# A minibinder on the helical face of a NIPSNAP protein

The starting design was an 83-residue minibinder that laid two helices against a largely helical face of a NIPSNAP protein from Pseudomonadota. No measured binding data enter this account: every structure and every outcome is a prediction.

Target sequence: MTHYLAELYTPKPAWLALTETERQQFFAAIGSAMPALSALGVEALALGKVDRTKAHAAPQTFFAVWRCPDDAALGALIDGIAQSDWHDYFETINAGGEATDFPGHLAQLVETARR

Starting binder: VRRIRLPESLRSPKAKRLIKRALGFAGWKIRVSDSDDDPDNRIEVIEAPKISLGDETRRSLVEFLSQYAGSEEDVRELLRALQ

Backbone model:
Amino acid sequence: MTHYLAELYTPKPAWLALTETERQQFFAAIGSAMPALSALGVEALALGKVDRTKAHAAPQTFFAVWRCPDDAALGALIDGIAQSDWHDYFETINAGGEATDFPGHLAQLVETARR
Amino acid sequence: VRRIRLPESLRSPKAKRLIKRALGFAGWKIRVSDSDDDPDNRIEVIEAPKISLGDETRRSLVEFLSQYAGSEEDVRELLRALQ
Repeated sequence: MTHYLAELYTPKPAWLALTETERQQFFAAIGSAMPALSALGVEALALGKVDRTKAHAAPQTFFAVWRCPDDAALGALIDGIAQSDWHDYFETINAGGEATDFPGHLAQLVETARR
Repeated sequence: VRRIRLPESLRSPKAKRLIKRALGFAGWKIRVSDSDDDPDNRIEVIEAPKISLGDETRRSLVEFLSQYAGSEEDVRELLRALQ
């Protein structure tokens, strides 16, 4: 079943302290390894800045949304991000999991009694 | 845990950081020294991807690491040792 990862992240002081060249090299390293995750079916769907003019906007600076074909690919993405030292530079929160459809999600919400 | 001695051009702190970032994102769990004077000049592979690298991934890693970290010969030697 299709899985998704939603990330919200903000640069840490360590990222802000890098030169522009060092920041570019960090992302070049990520990009050079991206084919490994793409081979597992991982796809970046959307990447951008959080629009803070919208109601209930997240306090983080950036967002990313990823699609993964299964749980193993989701795990590989999360683990690859961690092993790249991403978390030394970005304070990140993740929301990842198996997708359902709209009626299935409404059922999940209806059943939110404490279990 | 596998210990792999780094080829000579890949022993700088910058090269080690770039290796860890790229290989880490690709699925390797690697430990490197933070010290500039690592006398063993090695990396420790704690976990490797279950599936060997595809040709596109290997080419992409060679291009990146040979441009920013060390010589192409040494990068190819490292990737062979990781297989």

From the binder's first helix, F25 reached into a mostly hydrophobic pocket lined by target I30, A33, M34, L37, G80, I81 and S84. Nearby, binder K20 and R21 made polar contacts around target Q83, D85 and Y89. The second helix followed the target from Q25 to A36, presenting binder E56, T57, S60, L61, F64 and Y68. Each candidate was built on the running best and compared with it.

## The first helix and the pocket rim

The first candidate carried L18M + R21F + A22G + G24W. Binder L18 had grazed target Q25, and G24 had grazed target G80, Q83 and S84. Binder R21 had leaned on target F26 and hydrogen-bonded to Y89, while A22 rested on target A29. This was expected to be a much weaker binder, and it had no reliable placement on the target. Tryptophan may have crowded the rim, or glycine loosened the helix, but the effects could not be separated.

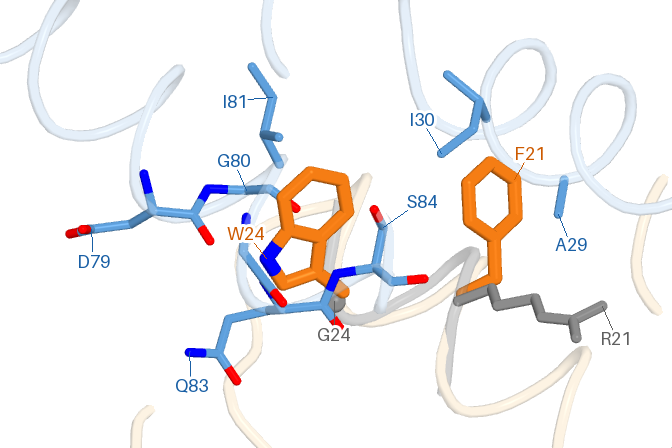
R21F and G24W laid onto the earlier pose near target A29, I30, G80, Q83 and S84, with old side chains gray, new ones orange and target residues blue. Only one of the repeated predictions is pictured each time, with dashes for its possible hydrogen bonds; the text goes by what most predictions agree on, which may be fewer bonds.

L18K + K20Q + R21N + F25Q changed binder positions 18 and 21 again, along with the pocket phenylalanine and K20, which had formed a salt bridge with target D85 and a hydrogen bond to the Q83 backbone. The prediction was for a far weaker binder. No dependable pose emerged. Burying a polar amide among hydrophobic residues was a plausible cost, though it was not isolated.

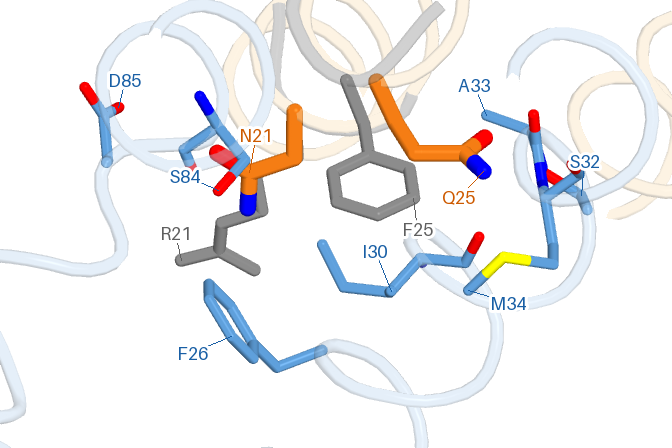
F25Q and R21N laid onto the earlier pose near target F26, I30, A33, M34 and D85.

In K20A + R21L + A26E + K29I, the binder's two basic rim residues were replaced together with A26, lightly touching target A33 and A36, and K29, which reached from a strand to target Q83. A much weaker binder was expected, with no clear docking position. Losing the salt bridge and bringing a charge up to the target's alanines could each have contributed.

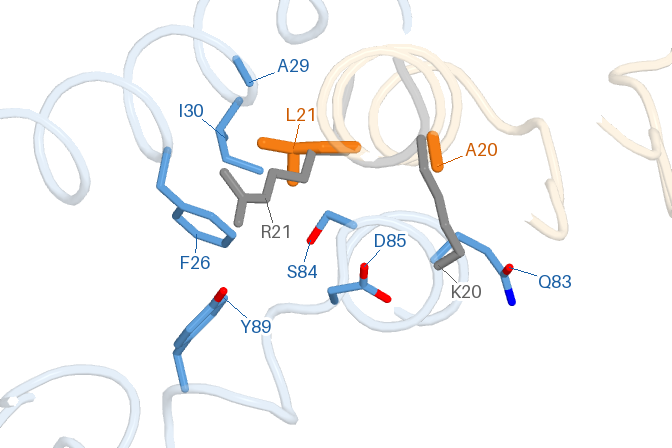
R21L and K20A laid onto the earlier pose near target F26, Q83, D85 and Y89.

## Both helices together

R21S + A22N + K29Y + F64M altered the binder's contacts with target F26, Y89, A29 and Q83, and also replaced F64, whose ring covered target A28, A29 and S32. The result was expected to be a far weaker binder. Its placement was uncertain, perhaps because the packing on target A29 had been disturbed from both helices at once.

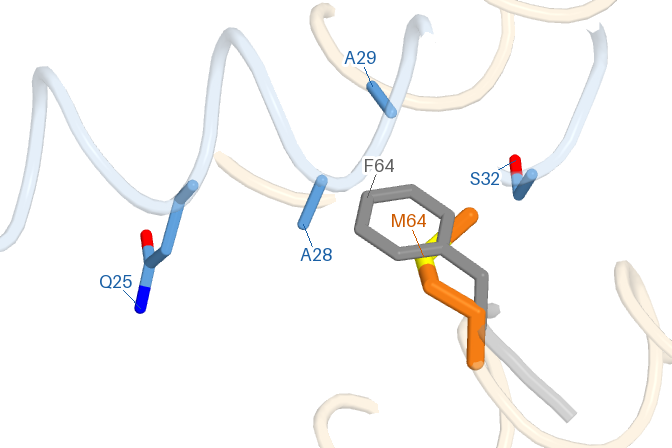
F64M laid onto the earlier pose beside target Q25, A28, A29 and S32.

Both interface phenylalanines changed in F25M + K29R + E56A + F64W, as did binder K29, against target Q83, and E56, against target P35. These substitutions gave what was expected to be a much weaker binder, without a convincing pose. Methionine and tryptophan are hydrophobic too, so shape may have mattered, although no single substitution could be blamed.

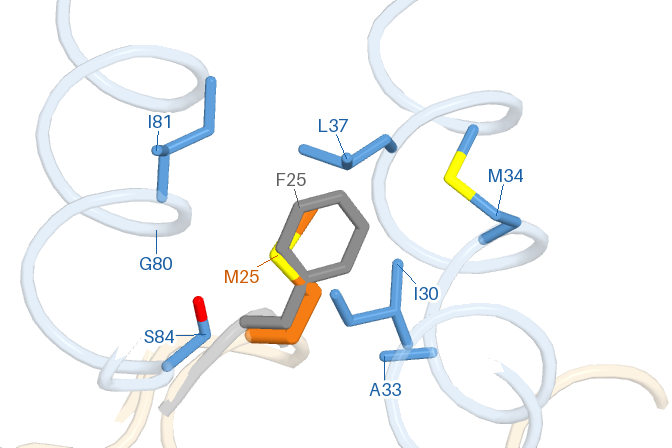
F25M among target I30, A33, M34, L37, G80, I81 and S84.

K20Y + E56I + S60Y + F64Q replaced the binder's partners for target D85, P35 and the A28–A29 patch, plus S60, which had touched target S32 and hydrogen-bonded to its backbone. Here the expectation was a far weaker binder. The complex could not be modelled with confidence. Among several possible causes, tyrosine may have been too large where serine had approached the backbone.

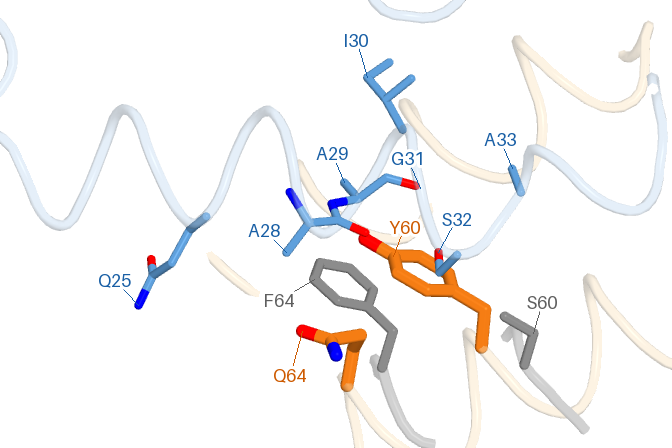
S60Y and F64Q laid onto the earlier pose along target A28, A29, G31, S32 and A33.

## The pocket and the alanines beside it

F25P alone put proline in place of the ring that filled the pocket between target I30, M34, L37 and I81. It was expected to be a much weaker binder, and no trustworthy pose remained. Proline cannot reach as far as phenylalanine and lacks the backbone NH that a helix needs, so it probably both emptied the pocket and distorted the helix.

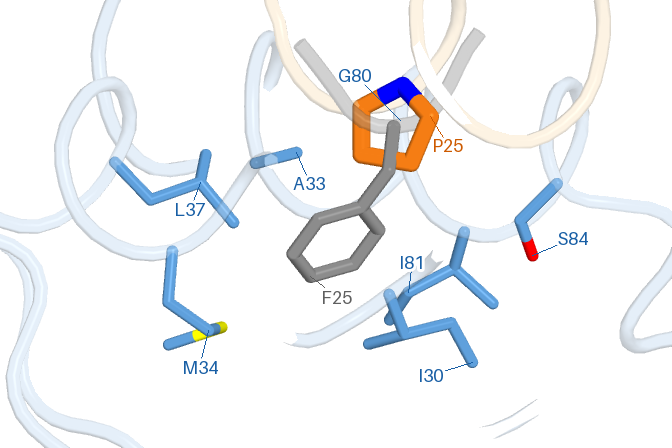
F25P among target I30, A33, M34, L37, G80, I81 and S84.

A22D changed only the binder methyl group resting on target A29. A far weaker binder was predicted, again with no settled position. An alanine-to-alanine contact likely left little room for a carboxylate and nothing to offset its loss of water.

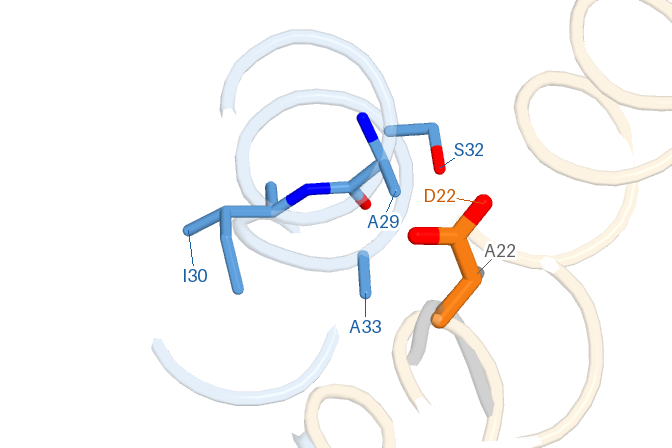
A22D laid onto the earlier pose near target A29, I30, S32 and A33.

A26S added a hydroxyl to a binder residue that just brushed target A33 and A36. The candidate was expected to be a much weaker binder and could not be docked reliably. So slight a contact did not explain so large an effect, though serine's poorer helix propensity may have played a part.

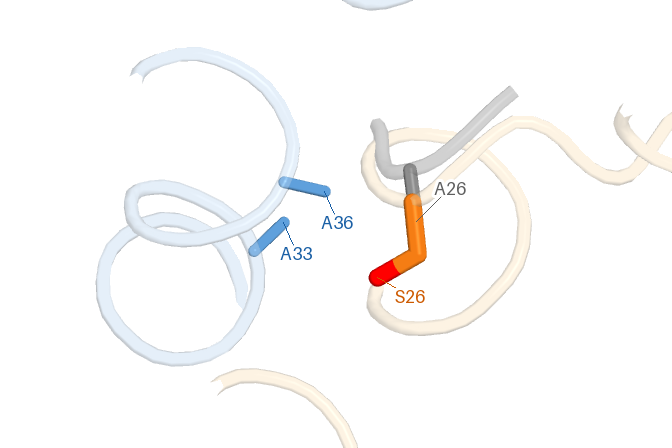
A26S beside target A33 and A36.

## Around target S32 and D85

L61Q replaced the second-helix leucine lying across target S32 and A33. This was expected to make a far weaker binder. The glutamine kept the contact with S32 but lost A33, while binder R21 gained a salt bridge with target D85 and binder I51 settled against target L40. Those gains evidently did not compensate, which suggested that target A33 was better covered by a nonpolar side chain.

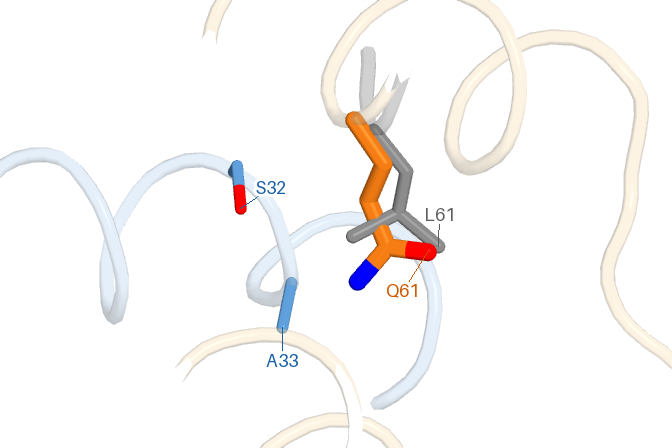
L61Q beside target S32 and A33.

R21N, now by itself, shortened the binder residue that had leaned on target F26 and hydrogen-bonded to Y89. It was expected to be a stronger binder and became the running best. The asparagine gave up Y89, stayed against F26, and packed on target D85, hydrogen-bonding to both its side chain and its backbone. Binder L18 closed onto target Q25, while F25 lost contact with target S84. A compact amide probably suited this polar rim better than a long, flexible arginine. The same substitution had appeared in the second candidate, where its companions presumably masked any benefit.

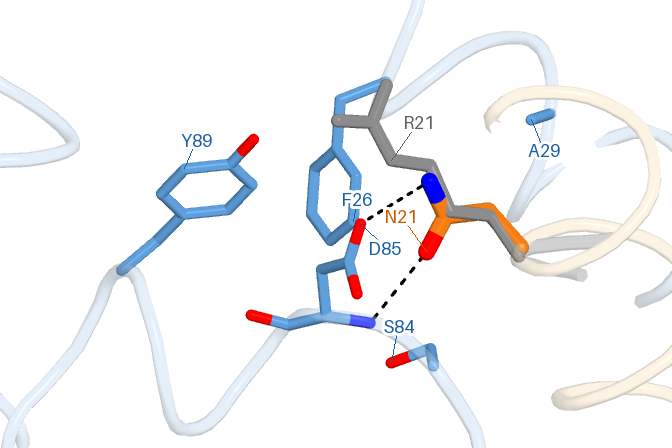
R21N near target F26, A29, S84, D85 and Y89.

## The alanine-rich face

With N21 in place, F64I exchanged the binder's ring over target A28, A29 and S32 for a branched side chain. The expected outcome was a much weaker binder. Isoleucine reached A28 and S32 but not A29. Binder S60 gained packing on target S32, but L61 slipped off target A33. The flat ring probably covered these small residues more fully than isoleucine could.

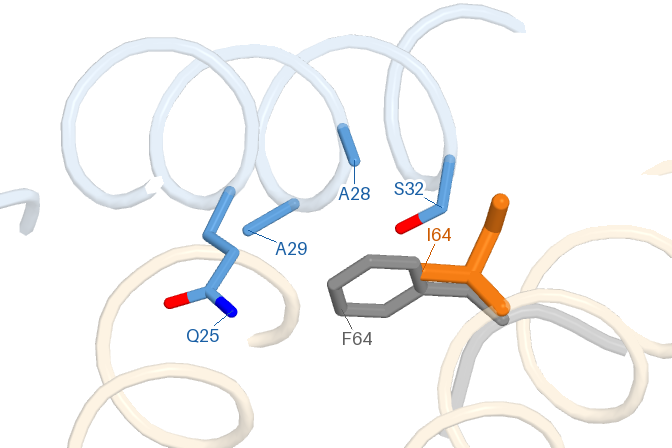
F64I beside target Q25, A28, A29 and S32.

A26S was then tried on the new running best, again at the light contact with target A33 and A36. It too was expected to be a far weaker binder. This time there was a pose, with the serine skimming target S32, A33 and A36. Binder L18, A22 and F25 lost their packing on target Q25, A29 and M34 respectively, although F25 picked up target F26 and S84 and binder I51 met target L40. The hydroxyl may have shifted how the first helix seated.

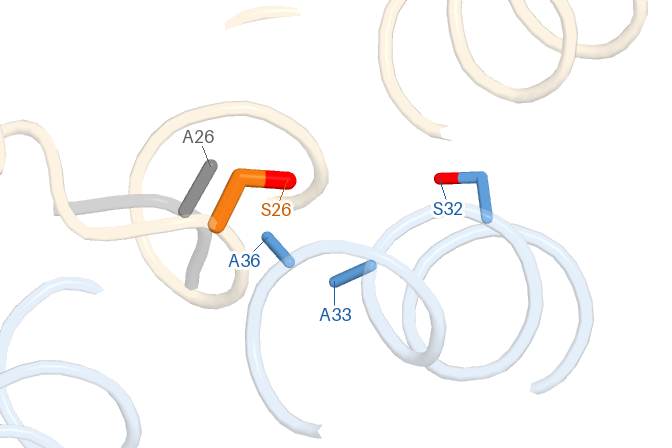
A26S beside target S32, A33 and A36.

## The edges of the interface

K14S + L18Q + N21V + E56V changed binder K14 and L18, respectively grazing and packing on target Q25, along with N21, against target F26 and D85, and E56, against target P35. This candidate was expected to be a weaker binder. S14 made no lasting contact, and Q18 only brushed target Q25 and A29. V56 kept P35, V21 lay on target F26 and A29, and binder F25 regained target S84. Valine could not hydrogen-bond to the rim, a plausible cost, but the looser packing at position 18 may also have counted.

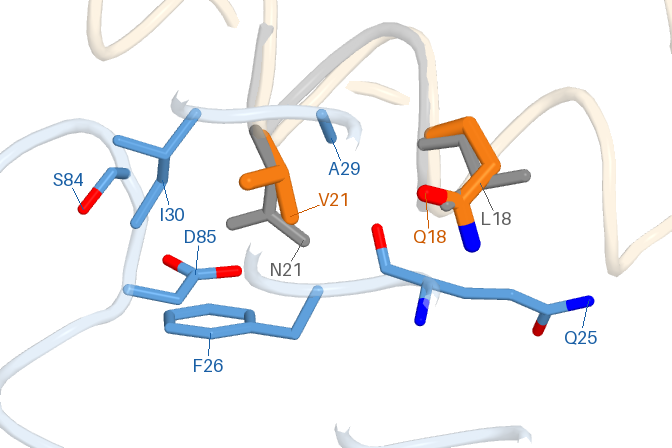
N21V and L18Q near target Q25, F26, A29, S84 and D85.

R17K + A22K + E56L + L61A replaced binder R17, which in the running best formed a salt bridge with target D85, and the residues resting on target A29, P35 and S32–A33. A much weaker binder was expected, and its position was unresolved. A long, charged residue at 22 and a shortened one at 61 were both suspects, given the earlier single substitutions there.

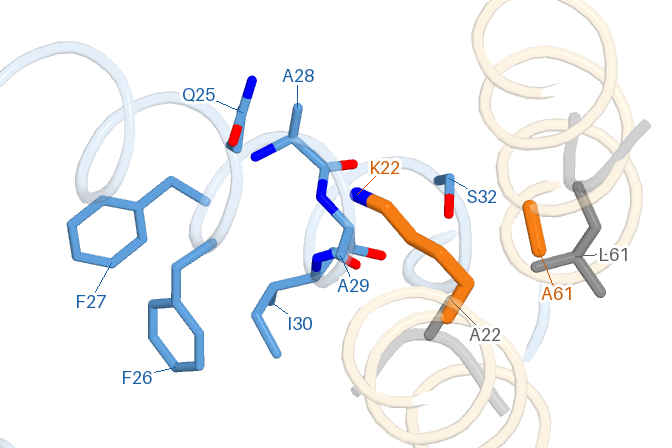
A22K and L61A laid onto the earlier pose along target Q25, F26, A28, A29 and S32.

F64Y added just a hydroxyl to the binder's ring over target A28, A29 and S32. The prediction was a far weaker binder. Tyrosine kept that packing and added a hydrogen bond to the target Q25 backbone, while binder S60 gained packing on target S32. Yet the first helix changed much as it had with A26S: binder L18 and A22 left target Q25 and A29, and F25 traded target M34 for F26 and S84. Accommodating the hydroxyl may have cost more than the new bond returned.

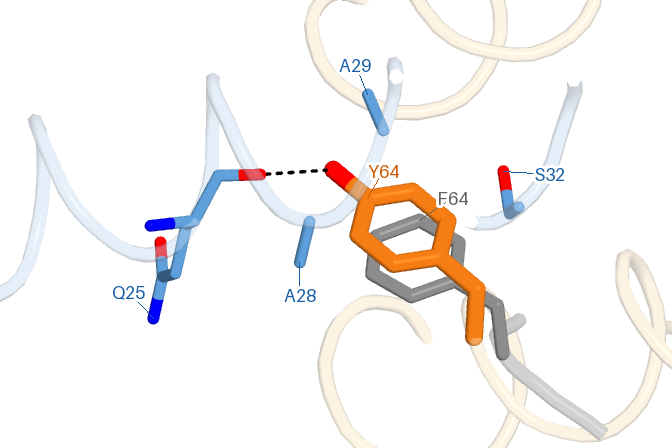
F64Y beside target Q25, A28, A29 and S32.

R17D + G24F + T57I + Y68W changed binder R17, paired with target D85, G24, grazing target G80 and Q83, and Y68, resting on target Q25. It also replaced T57, which had packed on target P35 and A36 and hydrogen-bonded to the A36 backbone. This was expected to be a much weaker binder, with no credible pose. Charge repulsion near D85, crowding at 24 and the lost threonine hydroxyl were all possible causes.

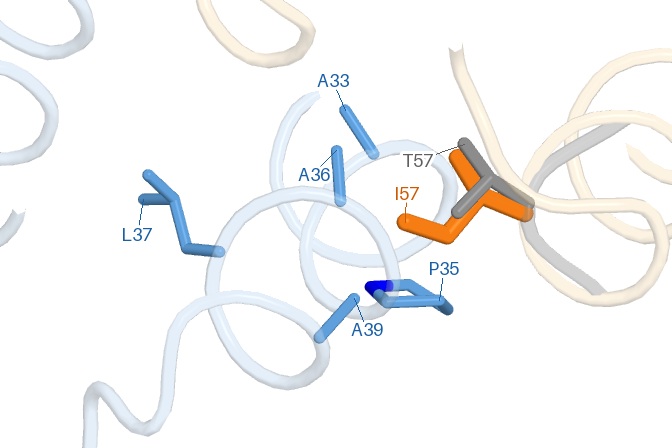
T57I laid onto the earlier pose near target A33, P35, A36, L37 and A39.

K14T + I51Q + Y68N + L79M involved binder K14 and Y68, grazing and packing on target Q25 respectively, I51, in a loop just touching target L40, and L79, which had no steady target contact. The combination was expected to be a stronger binder and became the running best. T14 and N68 only brushed Q25, Q51 brushed L40, and M79 stayed clear. Elsewhere, binder K20 packed on target D85 and F25 regained target S84, while N21 exchanged its D85 contacts for a hydrogen bond to the S84 backbone. The gain may have come from this resettling, but the new side chains' own contacts did not explain it, and none could be credited alone.

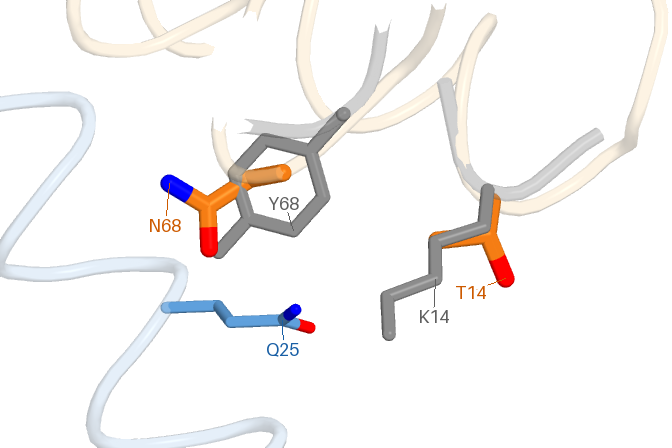
Y68N and K14T near target Q25.

## The whole interface

The best design overall carried K14T + R21N + I51Q + Y68N + L79M. It was expected to be a much stronger binder than the starting design, and its interface was modelled with confidence.

Final binder: VRRIRLPESLRSPTAKRLIKNALGFAGWKIRVSDSDDDPDNRIEVIEAPKQSLGDETRRSLVEFLSQNAGSEEDVRELMRALQ

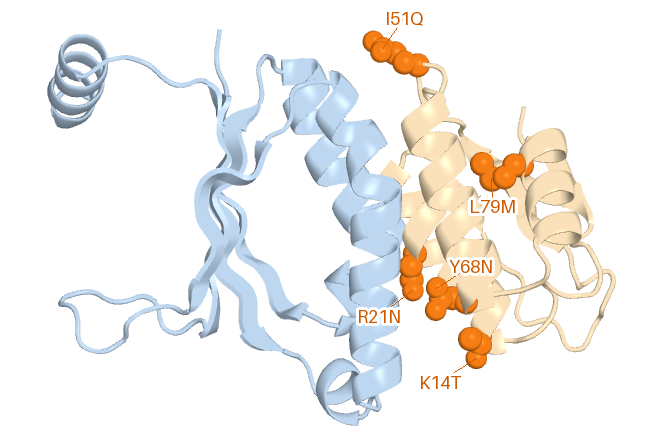
The final complex, with the target pale blue, the binder pale orange and side chains that differ from the start shown as orange spheres.

The predictions favored a close-fitting nonpolar center. Binder F25 filled the pocket around target I30, M34, L37 and I81, L61 covered target S32 and A33, and F64 lay across target A28, A29 and S32. Alanine was favored at binder positions 22 and 26, facing the target's own alanines.

At the rim, the predictions favored asparagine at binder position 21, within hydrogen-bonding reach of target S84 or D85. The best design also kept K20 paired with target D85, and T57 and S60 bonded to the target backbone at A36 and S32, though none of these was tested alone. Binder positions 14, 51, 68 and 79 accepted change as a group.

The substitutions to avoid were proline at 25, charge at 22, a polar side chain at 26 or 61, and even close relatives of phenylalanine at 64. Bulky residues at 24 or 60 were also doubtful, though seen only in combinations. On this face, the predictions favored preserving the snug central packing over adding a hydrogen bond that disturbed it.